The target is molybdopterin synthase catalytic subunit: MIDNWLREIKENPQSKSAGMILIHNGIVRETSKDGKPVKGMKLSYDAKKLNEIIHDIKTKQGIVDVRVWINEGELKVGDDIMIVLVAGRLRTDVFPALQELVGKIKNEVVNEEEIF

The starting antibody Fv, numbered sequentially along each chain, is: VH: EVQLQESGPSLVKPSQTLSLTCSVTGDVYGIVIWSWIRKFPGNKLEYMGYITNSGSAYYHPSLKSRISITRDTSKNQYYLQLNSVTTEDTATYYCASFLGEVWGAGTTVTVSS VL: DIVLTQSPATLSVTPGDSVSLSCRASQSVKNSLHWYQQKSHESPRLLIKYASRLASGIPSRFSGSGSGTDFTLSINSVETEDFGMYFCQQDDKDHVTFGGGTKLEIK

In silico complex, binder last:
Amino acid sequence: MIDNWLREIKENPQSKSAGMILIHNGIVRETSKDGKPVKGMKLSYDAKKLNEIIHDIKTKQGIVDVRVWINEGELKVGDDIMIVLVAGRLRTDVFPALQELVGKIKNEVVNEEEIF
Amino acid sequence: EVQLQESGPSLVKPSQTLSLTCSVTGDVYGIVIWSWIRKFPGNKLEYMGYITNSGSAYYHPSLKSRISITRDTSKNQYYLQLNSVTTEDTATYYCASFLGEVWGAGTTVTVSS
Amino acid sequence: DIVLTQSPATLSVTPGDSVSLSCRASQSVKNSLHWYQQKSHESPRLLIKYASRLASGIPSRFSGSGSGTDFTLSINSVETEDFGMYFCQQDDKDHVTFGGGTKLEIK
């Protein structure tokens, strides 16, 4: 998935203004934030909220492309939770956009239910 | 940019299954929900249902017993199946993004013996 | 089901007139109410999302207002390309519904 996304962006003439591609790949850890053993995760997401957030990020200055995939279902330790990509003109455009996008996804879009 | 194009039969007999394909080209990754909508004679719209990027599908309750929306991610194609059609299913069928930010041109399907 | 009642069913106007189209929901849909235009032989076109947010590429003469159960689409100084059908749509509940439409026609 990631390799295909990178190839598609680099081969797309309409993406020639991109000077940076930044990727967040969330994965299921073997322990929770407080150190308890994790067996897996039940993941769902609000696709309507995600649609709105992606559109808003795509309209920001210097943003060329935005890609999001969320691994809905029951996940095992080591499985991908999500892959989030932002391509854009400059580092100063892309870093804040990815940080905002991932933050909103985690706070407003996904429901992560760890299984102990 | 994203472009959508519907394809399938223009005539289906009563009791048969209507099968339509939505082919998507361009920047498909900015769109996370794919919808089927139809327009009846008399200018009434019905939101038939949608499918998410992860393959979760939602259907209008009146269609739930006979509708299926699926996808093939390798082909960037989305499919509508509507079982046991009647003449009341005669309509123009559209694929679109969730809020209709982008629409296909539509395909007219007539259900007639 | 959420029933969306649009009024009037038909509105006949002269270009340059300002008009308002009504959409009433049978129960609250909060701000999850959207407006579409459809001209003859064309696909629908999103005008307003979330009651009042102008969609990309839509002229500023279009505006939306309301929340809960009562919503209004306003067109300031109707132009000849504005004639056609107008639909409201809600997605607050599990299933999406459309209103019956308002036909905007030349007087």

All structures and binding outcomes here are computational predictions, and none has been measured.

## Design 1

Light-chain Y50I replaces a CDR-L2 tyrosine that rests against target E52. The predicted outcome is a loss of affinity relative to the starting Fv, which remains the template. No reliable binding pose emerges, but isoleucine may cover the glutamate less well than a flat ring.

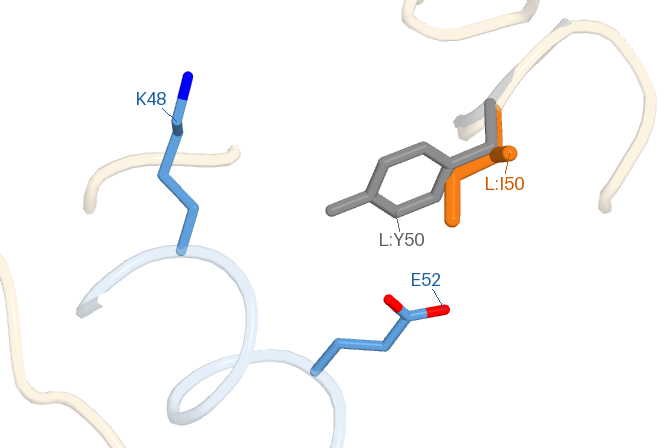
Light-chain Y50I is overlaid on the template's pose near target K48 and E52, with the old side chain gray, the new one orange and target residues blue. Dashes in these pictures mark polar contacts in a single prediction; the description keeps to bonds found in a majority of the models.

## Design 2

Heavy-chain F98L alters a CDR-H3 residue lying against target K48. It appears to impair predicted binding. The pose is uncertain, though leucine plausibly offers the lysine's hydrocarbon stem less surface.

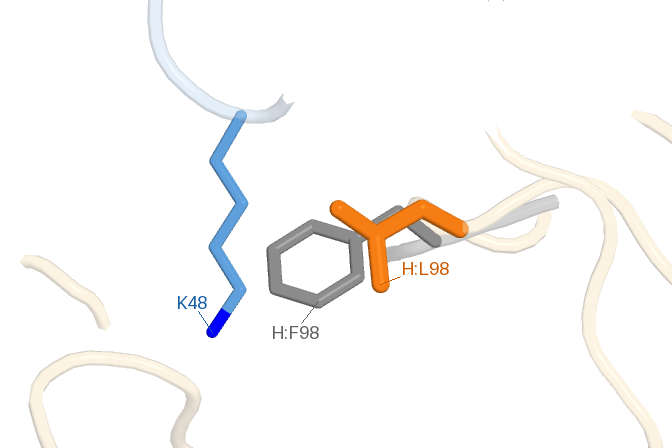
Heavy-chain F98L is shown with target K48.

## Design 3

Light-chain D91, in CDR-L3, contacts target K48 and forms a backbone hydrogen bond with it. With D91K, affinity is expected to be lower. The complex cannot be modelled with confidence, but a long, positive side chain probably crowds and repels K48.

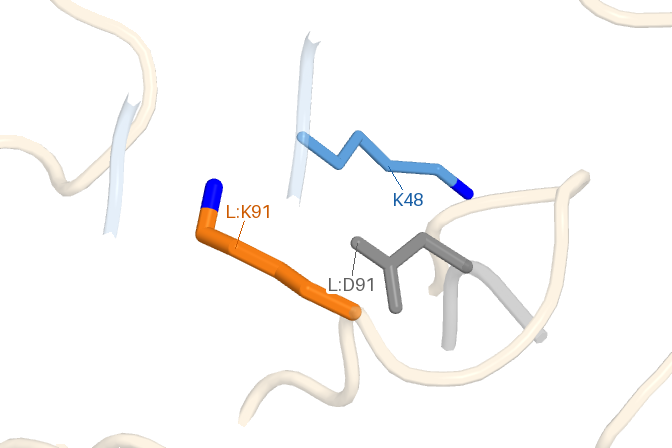
Light-chain D91K is shown with target K48.

## Design 4

Heavy-chain Y29G+V32D accompanies light-chain Y50R. In CDR-H1, Y29 lies against target W5, E8 and R67, and V32 against target L50 and N51; light-chain Y50 meets target E52. The combination weakens predicted binding and yields no dependable pose. Losing two rings and placing a charge beside a leucine could each contribute.

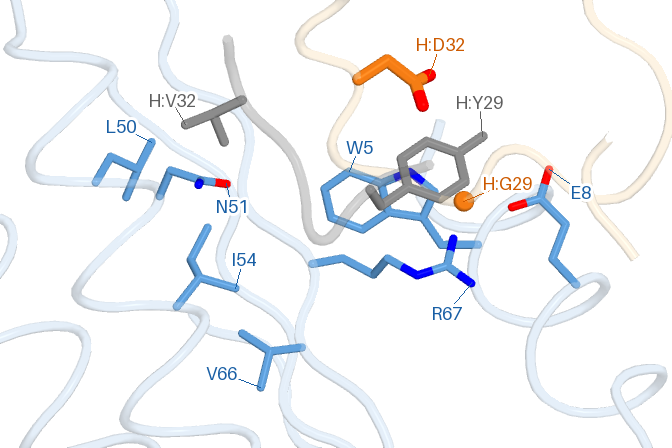
Heavy-chain Y29G+V32D is shown with target W5, E8, L50, N51 and R67.

## Design 5

Heavy-chain Y29V+I33V is paired with light-chain D91F. Y29 contacts target W5, E8 and R67, I33 contacts target A47 and K48, and D91 also meets K48. For modelled binding, the set is harmful. With no trustworthy pose, lost heavy-chain packing cannot be separated from added light-chain bulk.

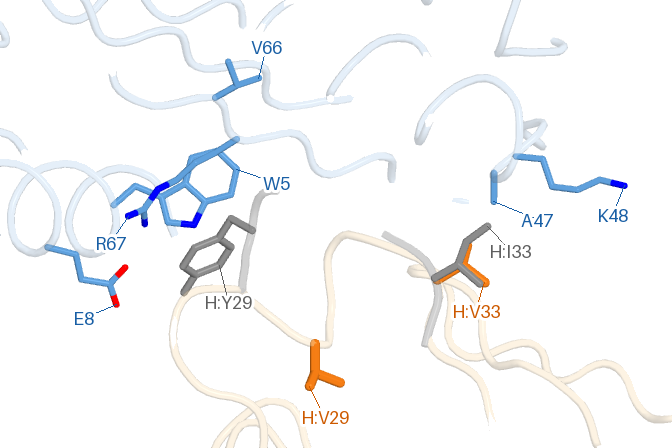
Heavy-chain Y29V+I33V is overlaid on the template's pose near target W5, E8, A47, K48 and R67.

## Design 6

Heavy-chain I33V+T52N+N53G changes the isoleucine against target A47 and K48, plus two CDR-H2 residues. T52 grazes target Y45, A47 and E72, while N53 grazes target Y45 and V68. The prediction is a loss of affinity. The pose is unresolved, and either thinner packing or a looser loop might be responsible.

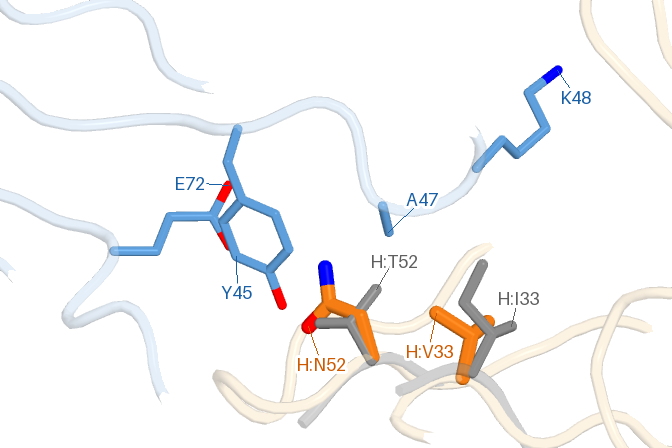
Heavy-chain I33V+T52N is overlaid on the template's pose near target Y45, A47, K48 and E72.

## Design 7

Heavy-chain Y29R+T52I+E101R affects Y29's packing on target W5, E8 and R67, T52's marginal contacts, and a hydrogen bond from E101 to target N51. It appears to impair computed binding. No credible pose results; repulsion between heavy-chain R29 and target R67 is one possible cause.

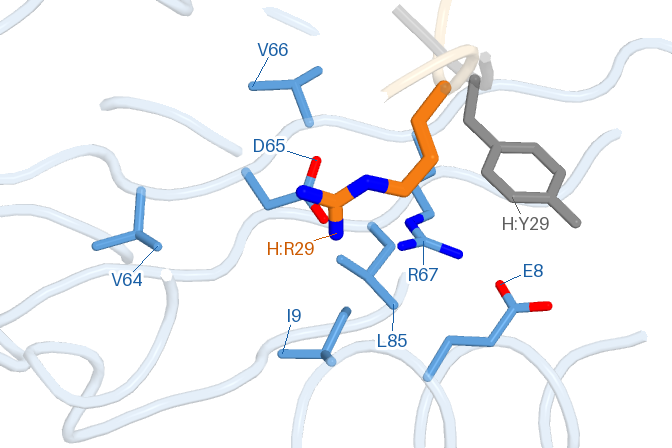
Heavy-chain Y29R is overlaid on the template's pose near target E8, D65 and R67.

## Design 8

Light-chain D91Y replaces only the aspartate beside target K48. With this replacement, expected affinity is lower, and the pose is unreliable. Lysine, phenylalanine and tyrosine have now all appeared here in poorer designs, suggesting limited room.

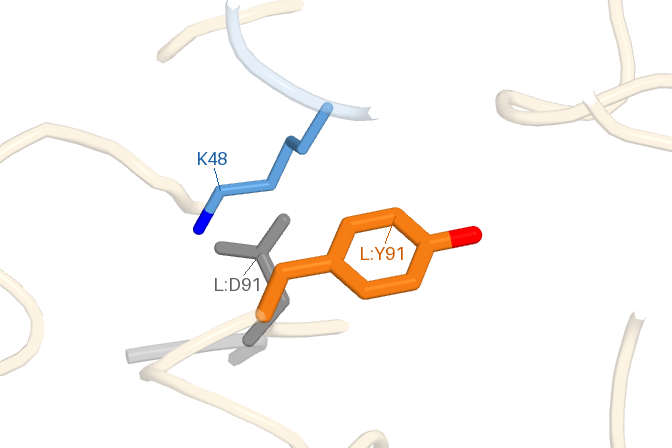
Light-chain D91Y is shown with target K48.

## Design 9

Heavy-chain Y29M exchanges the ring against target W5, E8 and R67 for a flexible chain. It makes predicted binding weaker, without a well-defined pose. This patch may prefer a flat side chain capable of hydrogen bonding.

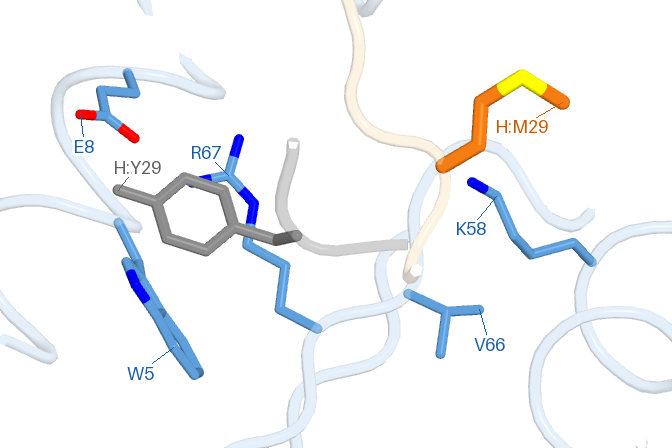
Heavy-chain Y29M is overlaid on the template's pose near target W5, E8 and R67.

## Design 10

Heavy-chain I33N puts an amide where isoleucine meets target A47 and K48. For predicted binding, it is detrimental. Although the pose is uncertain, asparagine, like valine earlier, probably supplies too little nonpolar surface.

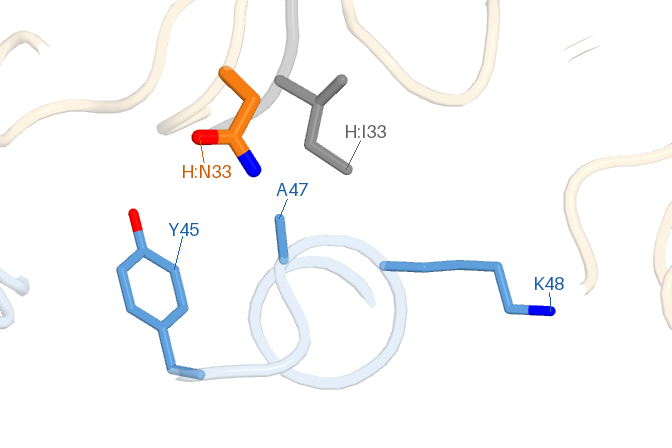
Heavy-chain I33N is shown with target Y45, A47 and K48.

## Design 11

Light-chain V96E changes a CDR-L3 valine that has no consistent target contact. The predicted outcome is a gain of affinity, and this design becomes the template.

E96 forms a salt bridge with target K48, the likely source of the gain. Heavy-chain Y50 now packs against K48 too, and heavy-chain V32 adds contact with target A47 and a backbone hydrogen bond with target N51. Three links disappear: heavy-chain E101 to N51, light-chain R53 to target E52, and the light-chain D91 backbone bond to K48.

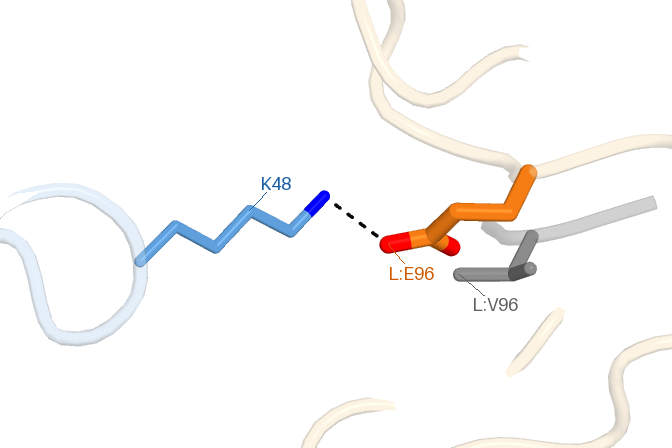
Light-chain V96E is shown with target K48.

## Design 12

Heavy-chain E101Y replaces a CDR-H3 glutamate that now sits near the like charge of target E52. It appears to improve predicted binding greatly and is carried forward.

Y101 hydrogen-bonds to E52 and lies against both E52 and target H55, probably turning a repulsion into a close fit. Heavy-chain Y29 also gains a hydrogen bond to target R67, and light-chain D91 recovers its backbone bond to target K48.

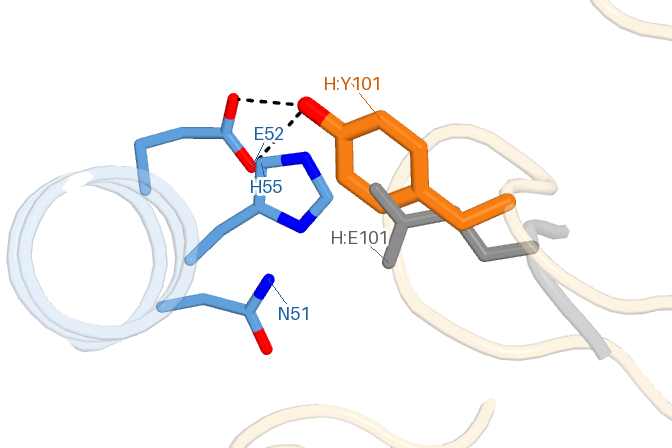
Heavy-chain E101Y is shown with target N51, E52 and H55.

## Design 13

Heavy-chain Y29H+N53F is combined with light-chain D91A. In the template, Y29 packs against target W5 and R67 and hydrogen-bonds to target E8 and R67. N53 only brushes target Y45, and D91 has its backbone bond to target K48. With these replacements, computed affinity is higher, and all three enter the template.

F53 settles against target Y45, L50 and V68, a hydrophobic patch suited to its ring. H29 gives up W5 and E8 but keeps both interactions with R67 and adds a backbone hydrogen bond with target K58. The small A91 preserves the bond to K48. Heavy-chain T52 and light-chain Y50 gain hydrogen bonds to target Y45 and E52 respectively, while light-chain K49 loses a salt bridge with E52. The added hydrophobic packing is a plausible explanation, but no replacement is tested alone.

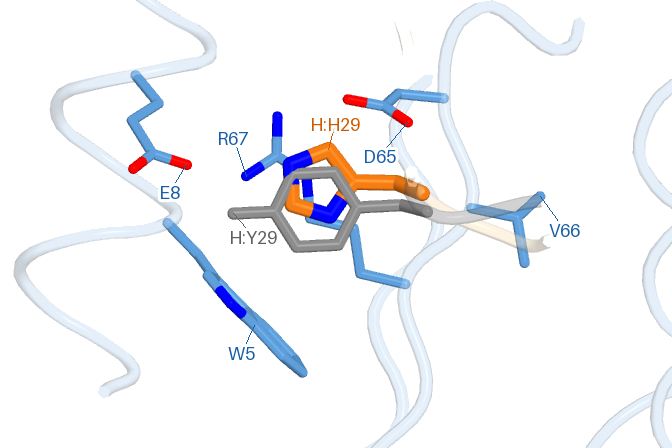
Heavy-chain Y29H is shown with target W5, E8 and R67.

## Design 14

Heavy-chain Y50K+S56G+F98L alters Y50, which lies against target K48, S56, which skims target E72, and F98, which now covers target K48, N51 and E52. Together they make predicted binding much weaker. No convincing pose remains, perhaps because two rings around K48 are removed and a like charge is introduced.

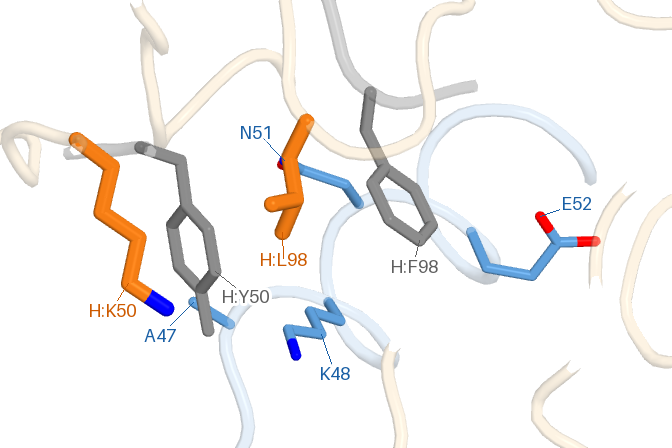
Heavy-chain Y50K+F98L is shown with target A47, K48, N51 and E52.

## Design 15

Heavy-chain F98L alone replaces the ring spanning target K48, N51 and E52. For modelled binding, it is very harmful.

L98 still reaches K48 and N51 but not E52. Heavy-chain Y101 also loses its packing and hydrogen bond with E52, while light-chain K49 gains a hydrogen bond to target H55. The phenylalanine seems to support its neighbour's contacts, and its loss could account for much of design 14's decline.

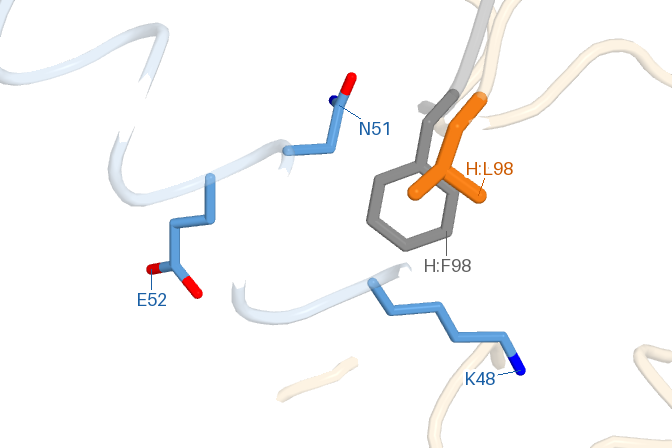
Heavy-chain F98L is shown with target K48, N51 and E52.

## Design 16

Heavy-chain D27L+S54K+S56N replaces three polar residues. D27 forms a salt bridge with target K58, though it is near target D65. S54 rests on target Y45 and hydrogen-bonds to Y45 and target E72, which S56 just reaches. The predicted result is reduced affinity.

L27 and N56 make only glancing contacts. K54 lies against Y45 and E72 and bonds to the target I70 backbone, but the serine's bonds are gone. Heavy-chain T52 loses its hold on target Y45 and A47, and heavy-chain F53 leaves target V68. These losses and the missing salt bridge probably outweigh the gains, which include heavy-chain L99 meeting target E52.

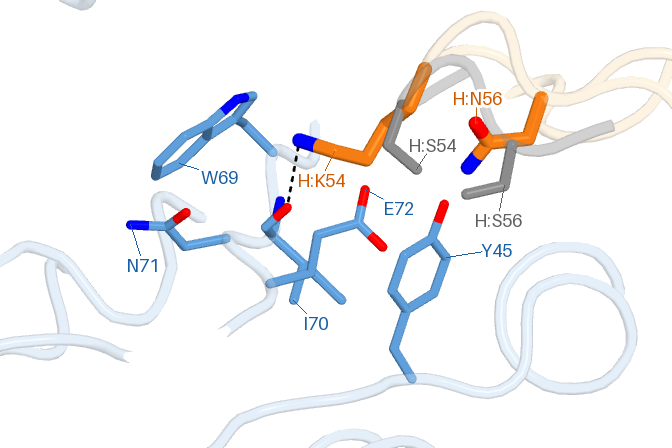
Heavy-chain S54K+S56N is shown with target Y45, I70 and E72.

## Design 17

Heavy-chain V32L+S56N accompanies light-chain K49H. V32 contacts target A47, L50 and N51, S56 grazes target E72, and the framework residue K49 grazes target E52, H55 and D56. The combination appears to impair predicted binding severely.

L32 keeps L50 and N51, including its backbone bond, but loses A47; N56 and H49 make no lasting contact. Heavy-chain F53 leaves target L50 and V68, and heavy-chain T52 loses its bond to target Y45. The larger leucine may displace CDR-H2, although N56 is present in both designs showing such losses.

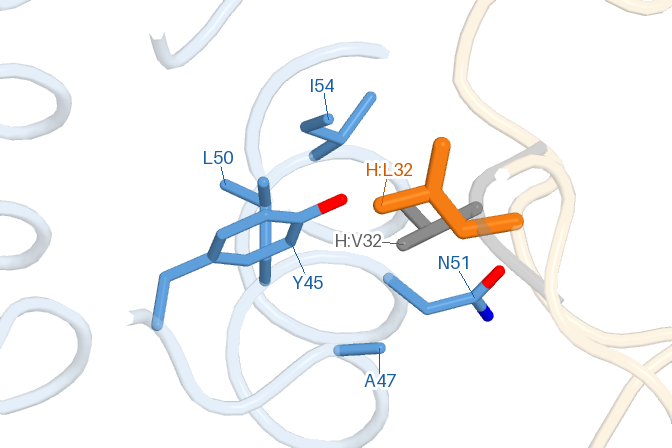
Heavy-chain V32L is shown with target Y45, A47, L50 and N51.

## Design 18

Heavy-chain F53M+F98G is joined by light-chain L54S. F53 covers target Y45, L50 and V68, F98 covers target K48, N51 and E52, and L54 has no regular target contact. With these replacements, expected affinity is lower.

M53 keeps Y45 but shifts toward target W69 and I70, G98 scarcely reaches N51, and S54 remains out of contact. Light-chain D94 loses its salt bridge with K48, while light-chain K49 gains one with target D56. Lost aromatic packing is the likely cost, but the contacts do not explain why the decline is smaller than with F98L alone.

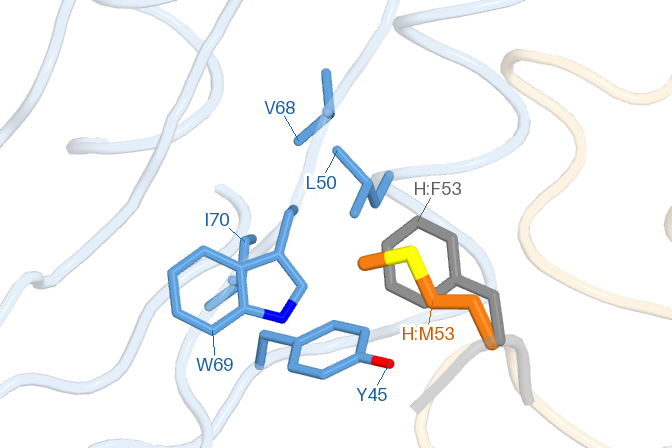
Heavy-chain F53M is shown with target Y45, L50, V68, W69 and I70.

## Final design and target preferences

Design 13 is the best overall, with a confidently modelled interface and far stronger predicted binding than the starting Fv. It carries heavy-chain Y29H+N53F+E101Y and light-chain D91A+V96E.

Its sequence is: VH: EVQLQESGPSLVKPSQTLSLTCSVTGDVHGIVIWSWIRKFPGNKLEYMGYITFSGSAYYHPSLKSRISITRDTSKNQYYLQLNSVTTEDTATYYCASFLGYVWGAGTTVTVSS VL: DIVLTQSPATLSVTPGDSVSLSCRASQSVKNSLHWYQQKSHESPRLLIKYASRLASGIPSRFSGSGSGTDFTLSINSVETEDFGMYFCQQADKDHETFGGGTKLEIK

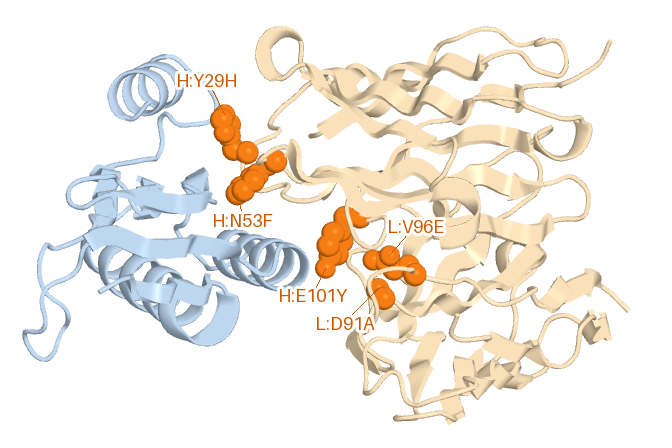
The final complex is shown with the target pale blue, the binder pale orange and side chains that differ from the start as orange spheres.

The predictions favor surrounding target K48 with complementary groups. Acids at light-chain 94 and 96 pair with its charge, heavy-chain I33, Y50 and F98 supply nonpolar packing, and light-chain 91 and 93 offer backbone hydrogen bonds. Around target E52 and H55, they favor rings: heavy-chain F98 and Y101 and light-chain Y50, with both tyrosines hydrogen-bonding to E52.

On less direct evidence, they favor phenylalanine at heavy-chain 53 for target Y45, L50 and V68, flanked by the small hydroxyl residues T52 and S54, with a compact valine at heavy-chain 32. At the edges, a polar ring at heavy-chain 29 suits target R67, and heavy-chain D27 and light-chain R53 pair with target K58 and D56 respectively.

The predictions argue against bulk at light-chain 91, a positive charge beside target K48, an acid at heavy-chain 101, a smaller or polar residue at heavy-chain 33, and loss of the ring at heavy-chain 29, heavy-chain 98 or light-chain 50.